# Reading a minibinder's interface with a DeoR/GlpR regulator

The surface covered by this binder combined an exposed strand, the loop following it and a patch of phenylalanines. It belonged to a DeoR/GlpR transcriptional regulator from Bacillota, possibly represented here by one domain. The 66-residue minibinder laid its third strand alongside the target's strand and its helix across the aromatic patch.

Target sequence: MQPSDRISIIKNTLYSEKKVTIAEMAAKLNVTYPTIRKDFHQILLSDNSIKKIHGGLCVESEEDSLDLYSKRLVKHEKEKEQIAAKALSYITEKCTVLLDSSSTTFVLAKAMVKLDFRFTVITNGISTARLLSKNDKITVIVLPGILHNNSNTIIDEFNFNFSNKFNLDIFIFSATGLTLNGGFSEYNLQEVSHKANNIQKAKKSIALIDSSKFGQSSSANFASLDDVDILITDNKISPETKSIYSRRIEIL

Starting binder: GEEEIIELAKRLNAEYLRRYAERLRSRGIEVLAIEIEEDERGIEFELTYVEDGEEQVVYAYITRPR

Co-folded model of the target and the binder:
């Protein structure tokens, strides 16, 4: 059986049954687990609607129409596109860039995947990694960790600090809240630690914050305005707010 | 260049999986598999274990530019 025929059978089963597992397909097709894993990887890269789950793949159904990450993707979409357009020029040939797992940096990745030069992206965002893997000039490194069902974020529960071992040219990230005095904040404490550490290590740090996040705070602050080099926001920010923040940080 | 970055990432991902497995075993959790698959498209890393009756996967991968 040719690999393309095998992949077609796996895809047909996946779309029909909404879910496939490595064990099911290895048994059905009488091939090894490594063979099926390779096929799953190719399928996963070929279609953004397909999600990795423990031991398998699934597709969106009416019961799974939107998860939390998918809801964030559609929220403030035009604002995120404006931010991405401003941020894109910071990606240069042969740079090593770290992206967080946020929906805002995913929208930037949609523009980055069209770039026609070589560079490296390190990320803990599985959807971001899948998207960027479509461009064969981009080296994509997914940070190791646990991927829970219905999550886009890979979590390093043991604080290995993998990204510290690389010479990062740029760290580009978002936040769930930003205030003048508190700075950038997040809900998840493991994300707080990850972002705080990488802001200190990267040669340049860039925050992508849509205007709706100004004045919002979350569970824990991970950086002050003084810790971050550039803040990029959308065109809905009031001139008054932009003026106040520009005293503390370069804001675009 | 990119080749050196990829080689560093390979070593670090393998080290991560090994250390993760050691911590699981010290907690009495059985590691079902540790698998590293390399081909012309990239390198996939998987560690599989069971916790609270559910299979868990520690995952990483590296793509190769072409």
């Amino acid at each position: 059986m040719q690999p393309s025929d095998r992949i077609s059978i796996i895809k047909n089963t996946l779309y029909s049954e909404k879910k496939v597992t490595i064990a099911e397909m290895a048994a059905k097709l009488n091939v090894t687990y490594p063979t099926i894993r390779k096929d799953f990887h190719q399928i996963l890269l070929s279609d953004n609607s397909i999600k990795k789950i423990h031991g398998g793949l699934c597709v969106e159904s009416e019961e799974d129409s939107l998860d939390l990450y998918s809801k964030r993707l559609v929220k403030h979409e035009k604002e995120k596109e404006q931010i991405a357009a401003k941020a894109l020029s910071y990606i240069t040939e042969k740079c090593t860039v770290l992206l967080d797992s946020s929906s805002t940096t995913f929208v930037l990745a949609k523009a980055m995947v069209k770039l026609d030069f070589r560079f490296t992206v390190i990320t803990n965002g599985i959807s971001t990694a899948r998207l960027l893997s479509k461009n064969d000039k981009i080296t994509v490194i997914v940070l190791p960790g646990i991927l829970h069902n219905n999550s886009n974020t890979i979590i390093d529960e043991f604080n290995f600090n993998f990204s510290n071992k690389f010479n990062l040219d740029i760290f580009i990230f978002s936040a769930t809240g930003l205030t003048l005095n508190g700075g950038f904040s997040e809900y998840n404490l493991q994300e707080v630690s990850h972002k705080a550490n990488n802001i200190q290590k990267a040669k340049k740090s860039i925050a992508l914050i849509d205007s709706s996040k100004f004045g919002q705070s979350s569970s824990a602050n991970f950086a002050s305005l003084d810790d971050v080099d550039i803040l990029i926001t959308d065109n809905k920010i009031s001139p008054e707010t932009k003026s106040i923040y520009s005293r503390r940080i370069e804001i675009l | 260049g990119e080749e050196e970055i990829i080689e560093l990432a390979k070593r670090l991902n393998a080290e991560y999986l090994r250390r993760y497995a050691e911590r699981l075993r010290s907690r009495g959790i059985e590691v079902l598999a540790i698998e590293i698959e390399e081909d012309e498209r990239g390198i996939e890393f998987e560690l599989t274990y069971v916790e609270d009756g559910e299979e868990q996967v520690v995952y990483a991968y590296i793509t190769r530019p072409r």

All structures and binding effects described here were computed, not measured, and may be mistaken. Each design carried one substitution and was compared with the incumbent, the best design up to that point.

## The binder's helix and third strand

With tyrosine in place of Arg19, predicted binding stayed about the same. The arginine, on the binder's helix, had rested against the target's Phe160, and the tyrosine did likewise. Either a long aliphatic stem or a ring apparently served to cover that phenylalanine. The starting design remained the incumbent.

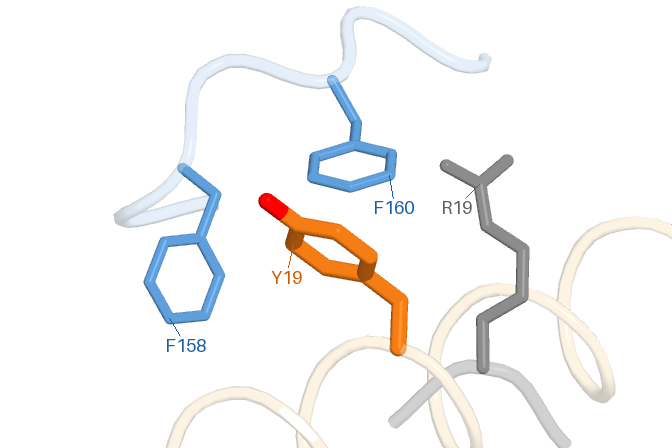
Tyrosine in place of Arg19, beside the target's Phe158 and Phe160, with the old side chain gray, the new one orange and target residues blue. Throughout, dashed lines are the polar contacts of just the one model drawn; the text counts only contacts that most of the models share.

The design with valine in place of Ala60 had far lower predicted affinity. The alanine, in the third strand, had sat against the target's Pro144, whereas the valine design could not be placed reliably on the target. A branched side chain probably needed more room than the paired strands allowed, and alanine stayed.

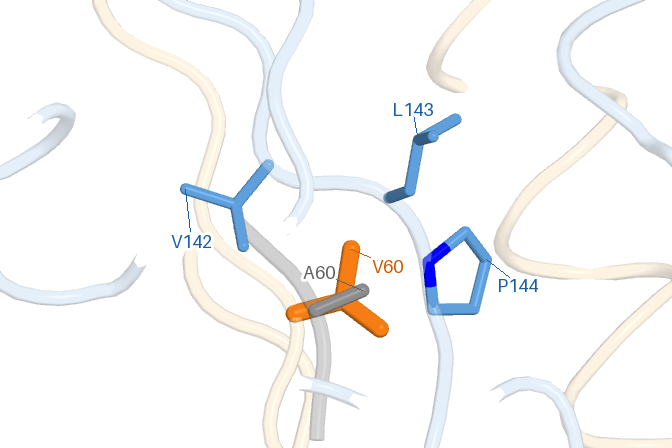
Valine in place of Ala60, near the target's Val142, Leu143 and Pro144.

For phenylalanine in place of Ala9, modelled binding deteriorated sharply. This helix alanine had touched both Ile141 and Phe166 of the target, but the ring reached only Ile141. The binder's Ile5 also lost the target's Phe166, Ile6 lost Thr139, and Tyr16 loosened from Asp156. Losses spread along the helix suggested that the ring had wedged it away from the surface. The substitution was dropped.

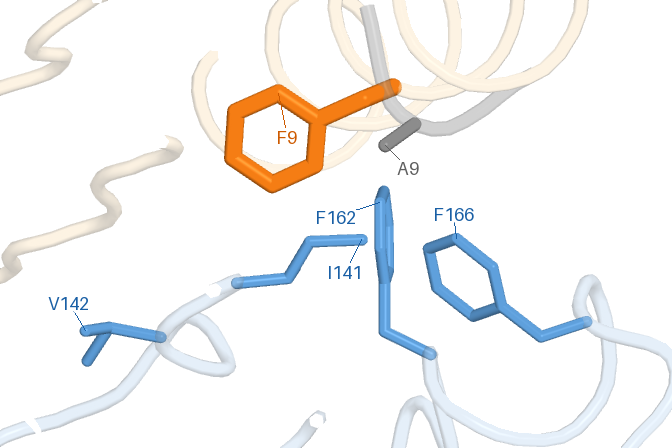
Phenylalanine in place of Ala9, among the target's Ile141, Val142, Phe162 and Phe166.

Predicted engagement of the target strengthened with valine in place of Thr63, in the third strand. Threonine had made an extra hydrogen bond to the backbone of the target's Val140. Valine gave that up, kept the main-chain pairing and side-chain contact with Val140, and added contact with the target's Ser133. Elsewhere, the binder's Glu46 gained a hydrogen bond to the target's His41. The two side chains are similar in shape, so the site seemed to prefer a methyl to a hydroxyl. This design became the incumbent.

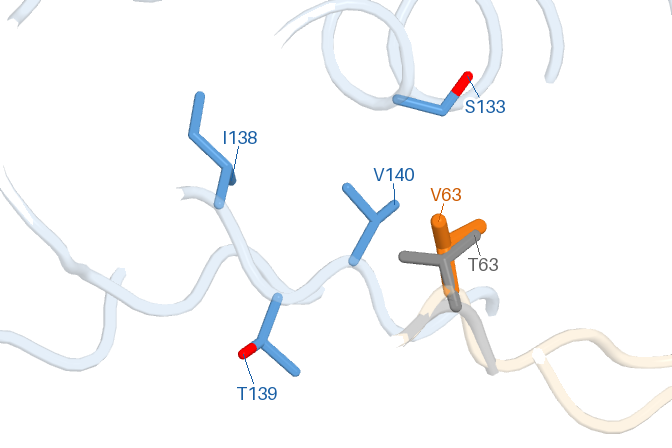
Valine in place of Thr63, with the target's Ser133, Ile138, Thr139 and Val140.

## Around the target's Ile146 and Phe166

When asparagine was put in place of Tyr20, predicted binding went down. From the helix, tyrosine had covered the target's Ile146 and Phe158 and hydrogen-bonded to Glu157. Asparagine retained only Phe158, and neighboring helix contacts around the target's Phe162 were rearranged. A short polar group was probably a poor cover for this hydrophobic surface, and it was not kept.

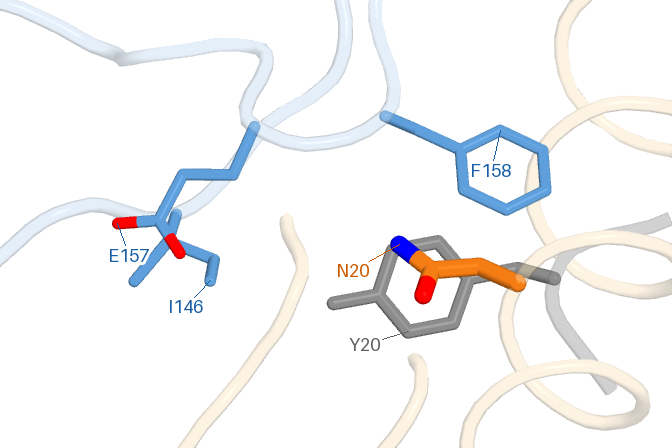
Asparagine in place of Tyr20, facing the target's Ile146, Glu157 and Phe158.

Leucine in place of Val58 gave much lower computed affinity than the incumbent. Both side chains met the target's Gly145 and Ile146, so the local contacts did not explain the drop. Farther off, the binder's Ile62 gained the target's Ile141, while Arg19 lost Phe162 and Glu46 lost His41. Valine, whose branching close to the backbone generally suits strands, was retained.

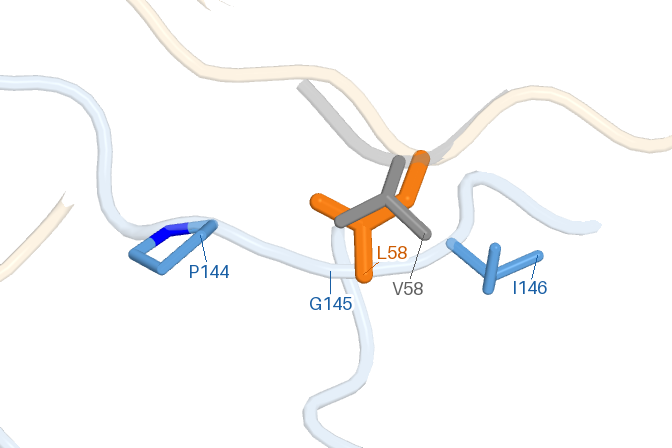
Leucine in place of Val58, against the target's Pro144, Gly145 and Ile146.

With lysine in place of Leu12, predicted binding deteriorated severely. The leucine had reached from the helix into a cluster formed by the target's Phe162, Lys165 and Phe166, and no dependable arrangement of the complex emerged without it. Burying a positive charge among aromatic rings, next to another lysine, was the likely cost. The incumbent stood.

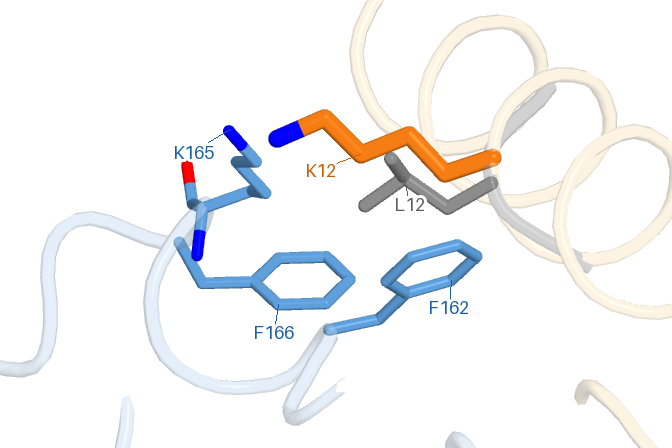
Lysine in place of Leu12, overlaid on the incumbent's pose, with the target's Phe162, Lys165 and Phe166.

Modelled engagement waned greatly with phenylalanine in place of Ile5, near the start of the helix. Isoleucine had contacted the target's Thr120 and Phe166, and the ring kept these while adding Thr96, Ile122 and Ile141. Distant contacts shifted too: the binder's Glu37 gained a salt bridge to the target's Arg37, but Glu46 lost His41 and Pro65 lost Arg118. The bulkier residue may have forced the binder to sit differently, a reminder that more contact need not mean a better fit. Isoleucine stayed.

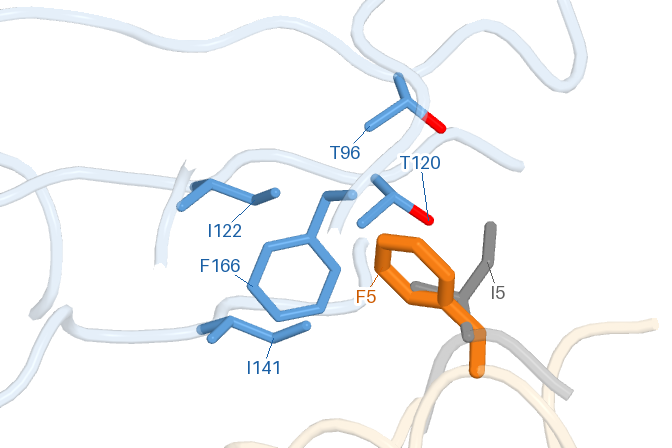
Phenylalanine in place of Ile5, surrounded by the target's Thr96, Thr120, Ile122, Ile141 and Phe166.

## Along the strand pairing and the aromatic patch

With histidine in place of Tyr59, predicted binding went far down. The tyrosine, in the third strand, had lain against the target's His41, Ile126 and Leu147. Histidine preserved the backbone hydrogen bond to the target's Gly145 but none of that packing, and the binder's Glu46 and Pro65 again lost His41 and Arg118. The smaller, more polar ring apparently could not span the site, so strand pairing alone was insufficient. It was discarded.

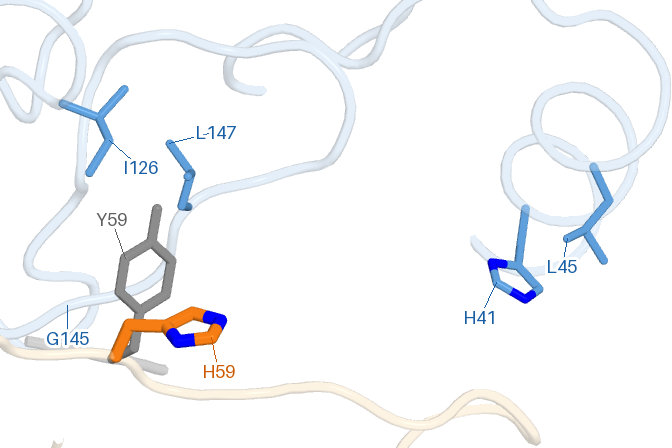
Histidine in place of Tyr59, near the target's His41, Leu45, Ile126, Gly145 and Leu147.

The design with phenylalanine in place of Tyr20 had higher predicted affinity. Removing the hydroxyl ended the hydrogen bond to the target's Glu157, yet the ring touched that residue, kept Ile146 and Phe158, and reached Phe160. The binder's Arg27 also settled against Phe158. Together with the asparagine result, this suggested that the large nonpolar ring mattered at position 20 and the hydrogen bond was dispensable. This design, which also carried Val63, became the incumbent.

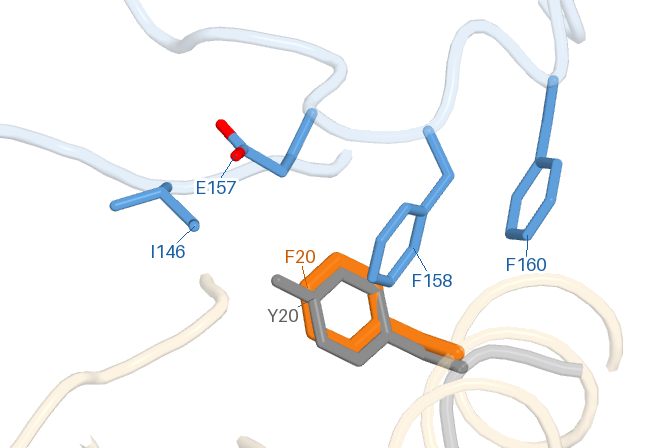
Phenylalanine in place of Tyr20, with the target's Ile146, Glu157, Phe158 and Phe160.

For tyrosine in place of Val57, computed binding persisted essentially unchanged. Like the valine, this third-strand tyrosine touched the target's Lys52. It added a hydrogen bond to the backbone of the target's Gly55, and the binder's Tyr59 gained one to Lys52. Such bonds may merely have replaced bonds to water, and the substitution was not carried forward.

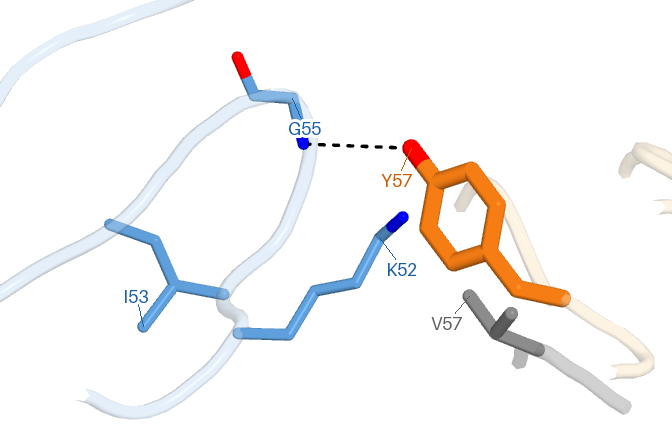
Tyrosine in place of Val57, beside the target's Lys52, Ile53 and Gly55.

Engagement was predicted to intensify with alanine in place of Tyr61. Despite its small size, alanine kept both the backbone hydrogen bond and the side-chain contact with the target's Val142. Along the same binder strand, Val57 left the target's Lys52 and paired with the backbone of Leu147, Tyr59 reached Val142, and Ile62 met Ile141. Removing the ring probably let the strands lie together more fully. Ala61 joined Phe20 and Val63 in the new incumbent.

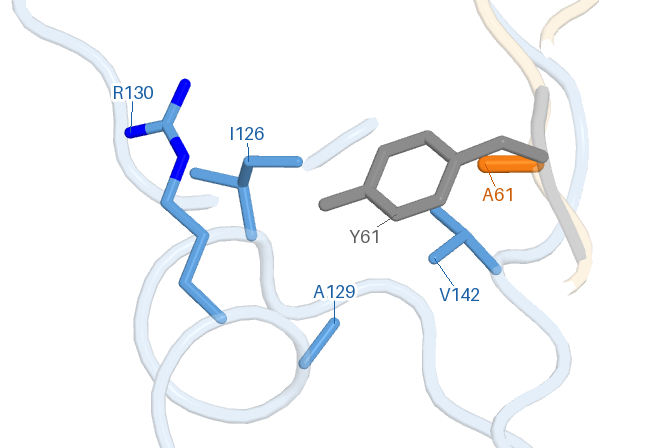
Alanine in place of Tyr61, near the target's Ile126, Ala129, Arg130 and Val142.

When phenylalanine was put in place of Ile62, predicted binding fell steeply. The isoleucine had nestled against the target's Ile141, but the altered binder had no trustworthy placement. A rigid ring may have been too bulky beside a target residue that the binder's Ala9 also approached. The incumbent was kept.

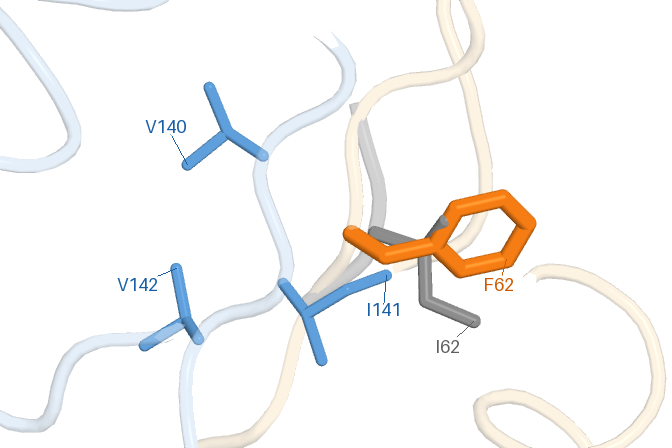
Phenylalanine in place of Ile62, overlaid on the incumbent's pose, with the target's Val140, Ile141 and Val142.

Tryptophan in place of Ala60 gave far lower modelled affinity. Where alanine had fitted against the target's Pro144, tryptophan left the binder's position uncertain, as valine had. That both a modest and a large increase in bulk fared so poorly pointed to a tight space, and alanine stayed.

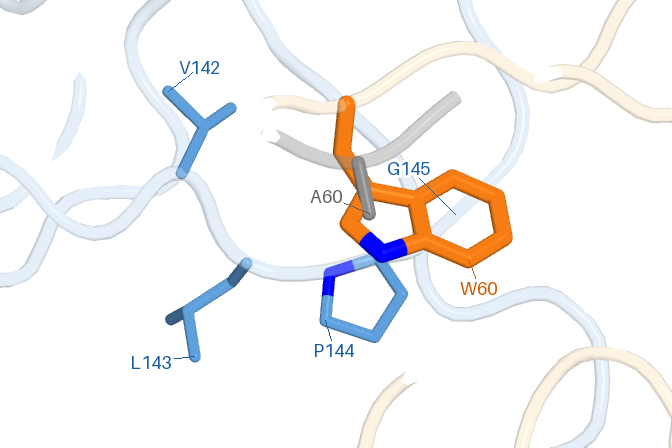
Tryptophan in place of Ala60, overlaid on the incumbent's pose, with the target's Val142, Leu143, Pro144 and Gly145.

With asparagine in place of Tyr16, predicted binding deteriorated greatly. This helix tyrosine had contacted the target's Pro144, Gly145, Phe160 and Phe162 and hydrogen-bonded to Asp156. Asparagine only grazed Pro144, Phe160 and Phe162, and the binder's Leu12, Glu15 and Arg19 lost contacts with the phenylalanine patch. The tyrosine appeared to anchor the helix, although this design could not separate the ring's role from the hydroxyl's. It was not adopted.

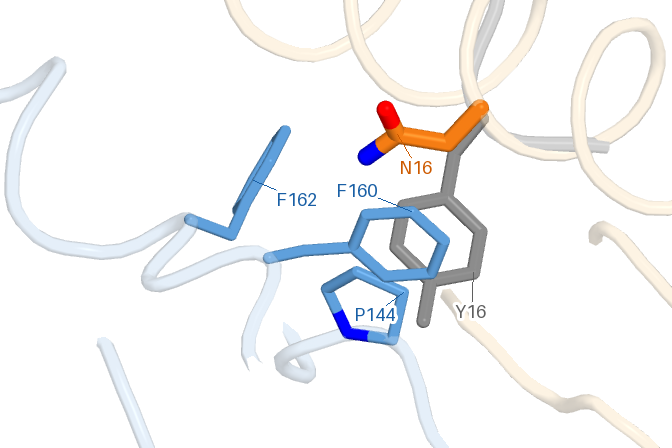
Asparagine in place of Tyr16, with the incumbent overlaid on the new pose, beside the target's Pro144, Phe160 and Phe162.

## What this surface favored

The best design combined phenylalanine in place of Tyr20, alanine in place of Tyr61 and valine in place of Thr63. Its interface was modelled with confidence, and it was predicted to bind far better than the starting design.

Final binder: GEEEIIELAKRLNAEYLRRFAERLRSRGIEVLAIEIEEDERGIEFELTYVEDGEEQVVYAAIVRPR

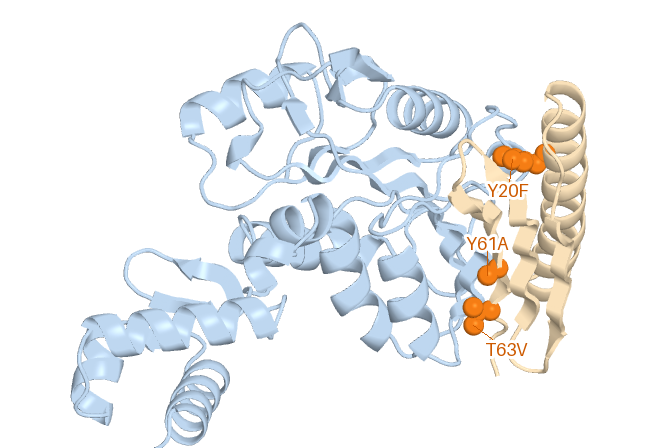
The whole final complex, with the target pale blue, the binder pale orange and the side chains that differ from the start as orange spheres.

The predictions favored a binder strand paired with the target's backbone at Val140, Val142, Gly145 and Leu147. On that strand they preferred alanine at positions 60 and 61, the branched residues Val58, Ile62 and Val63, and tyrosine at 59 to reach the target's Ile126.

On the binder's helix, they favored Ile5, a small Ala9 and a nonpolar Leu12 around the target's Phe166, Tyr16 between Pro144 and the phenylalanines, and Phe20 over Ile146 and Phe158. Positions 19 and 57 accepted tyrosine without predicted benefit.

The changes to avoid, by these predictions, were extra bulk at binder positions 5, 9, 60 and 62, leucine at 58, a charge like lysine's at 12, and smaller polar side chains at 16, 20 and 59. Overall, the models favored close backbone pairing and well-fitted nonpolar side chains over additional side-chain hydrogen bonds.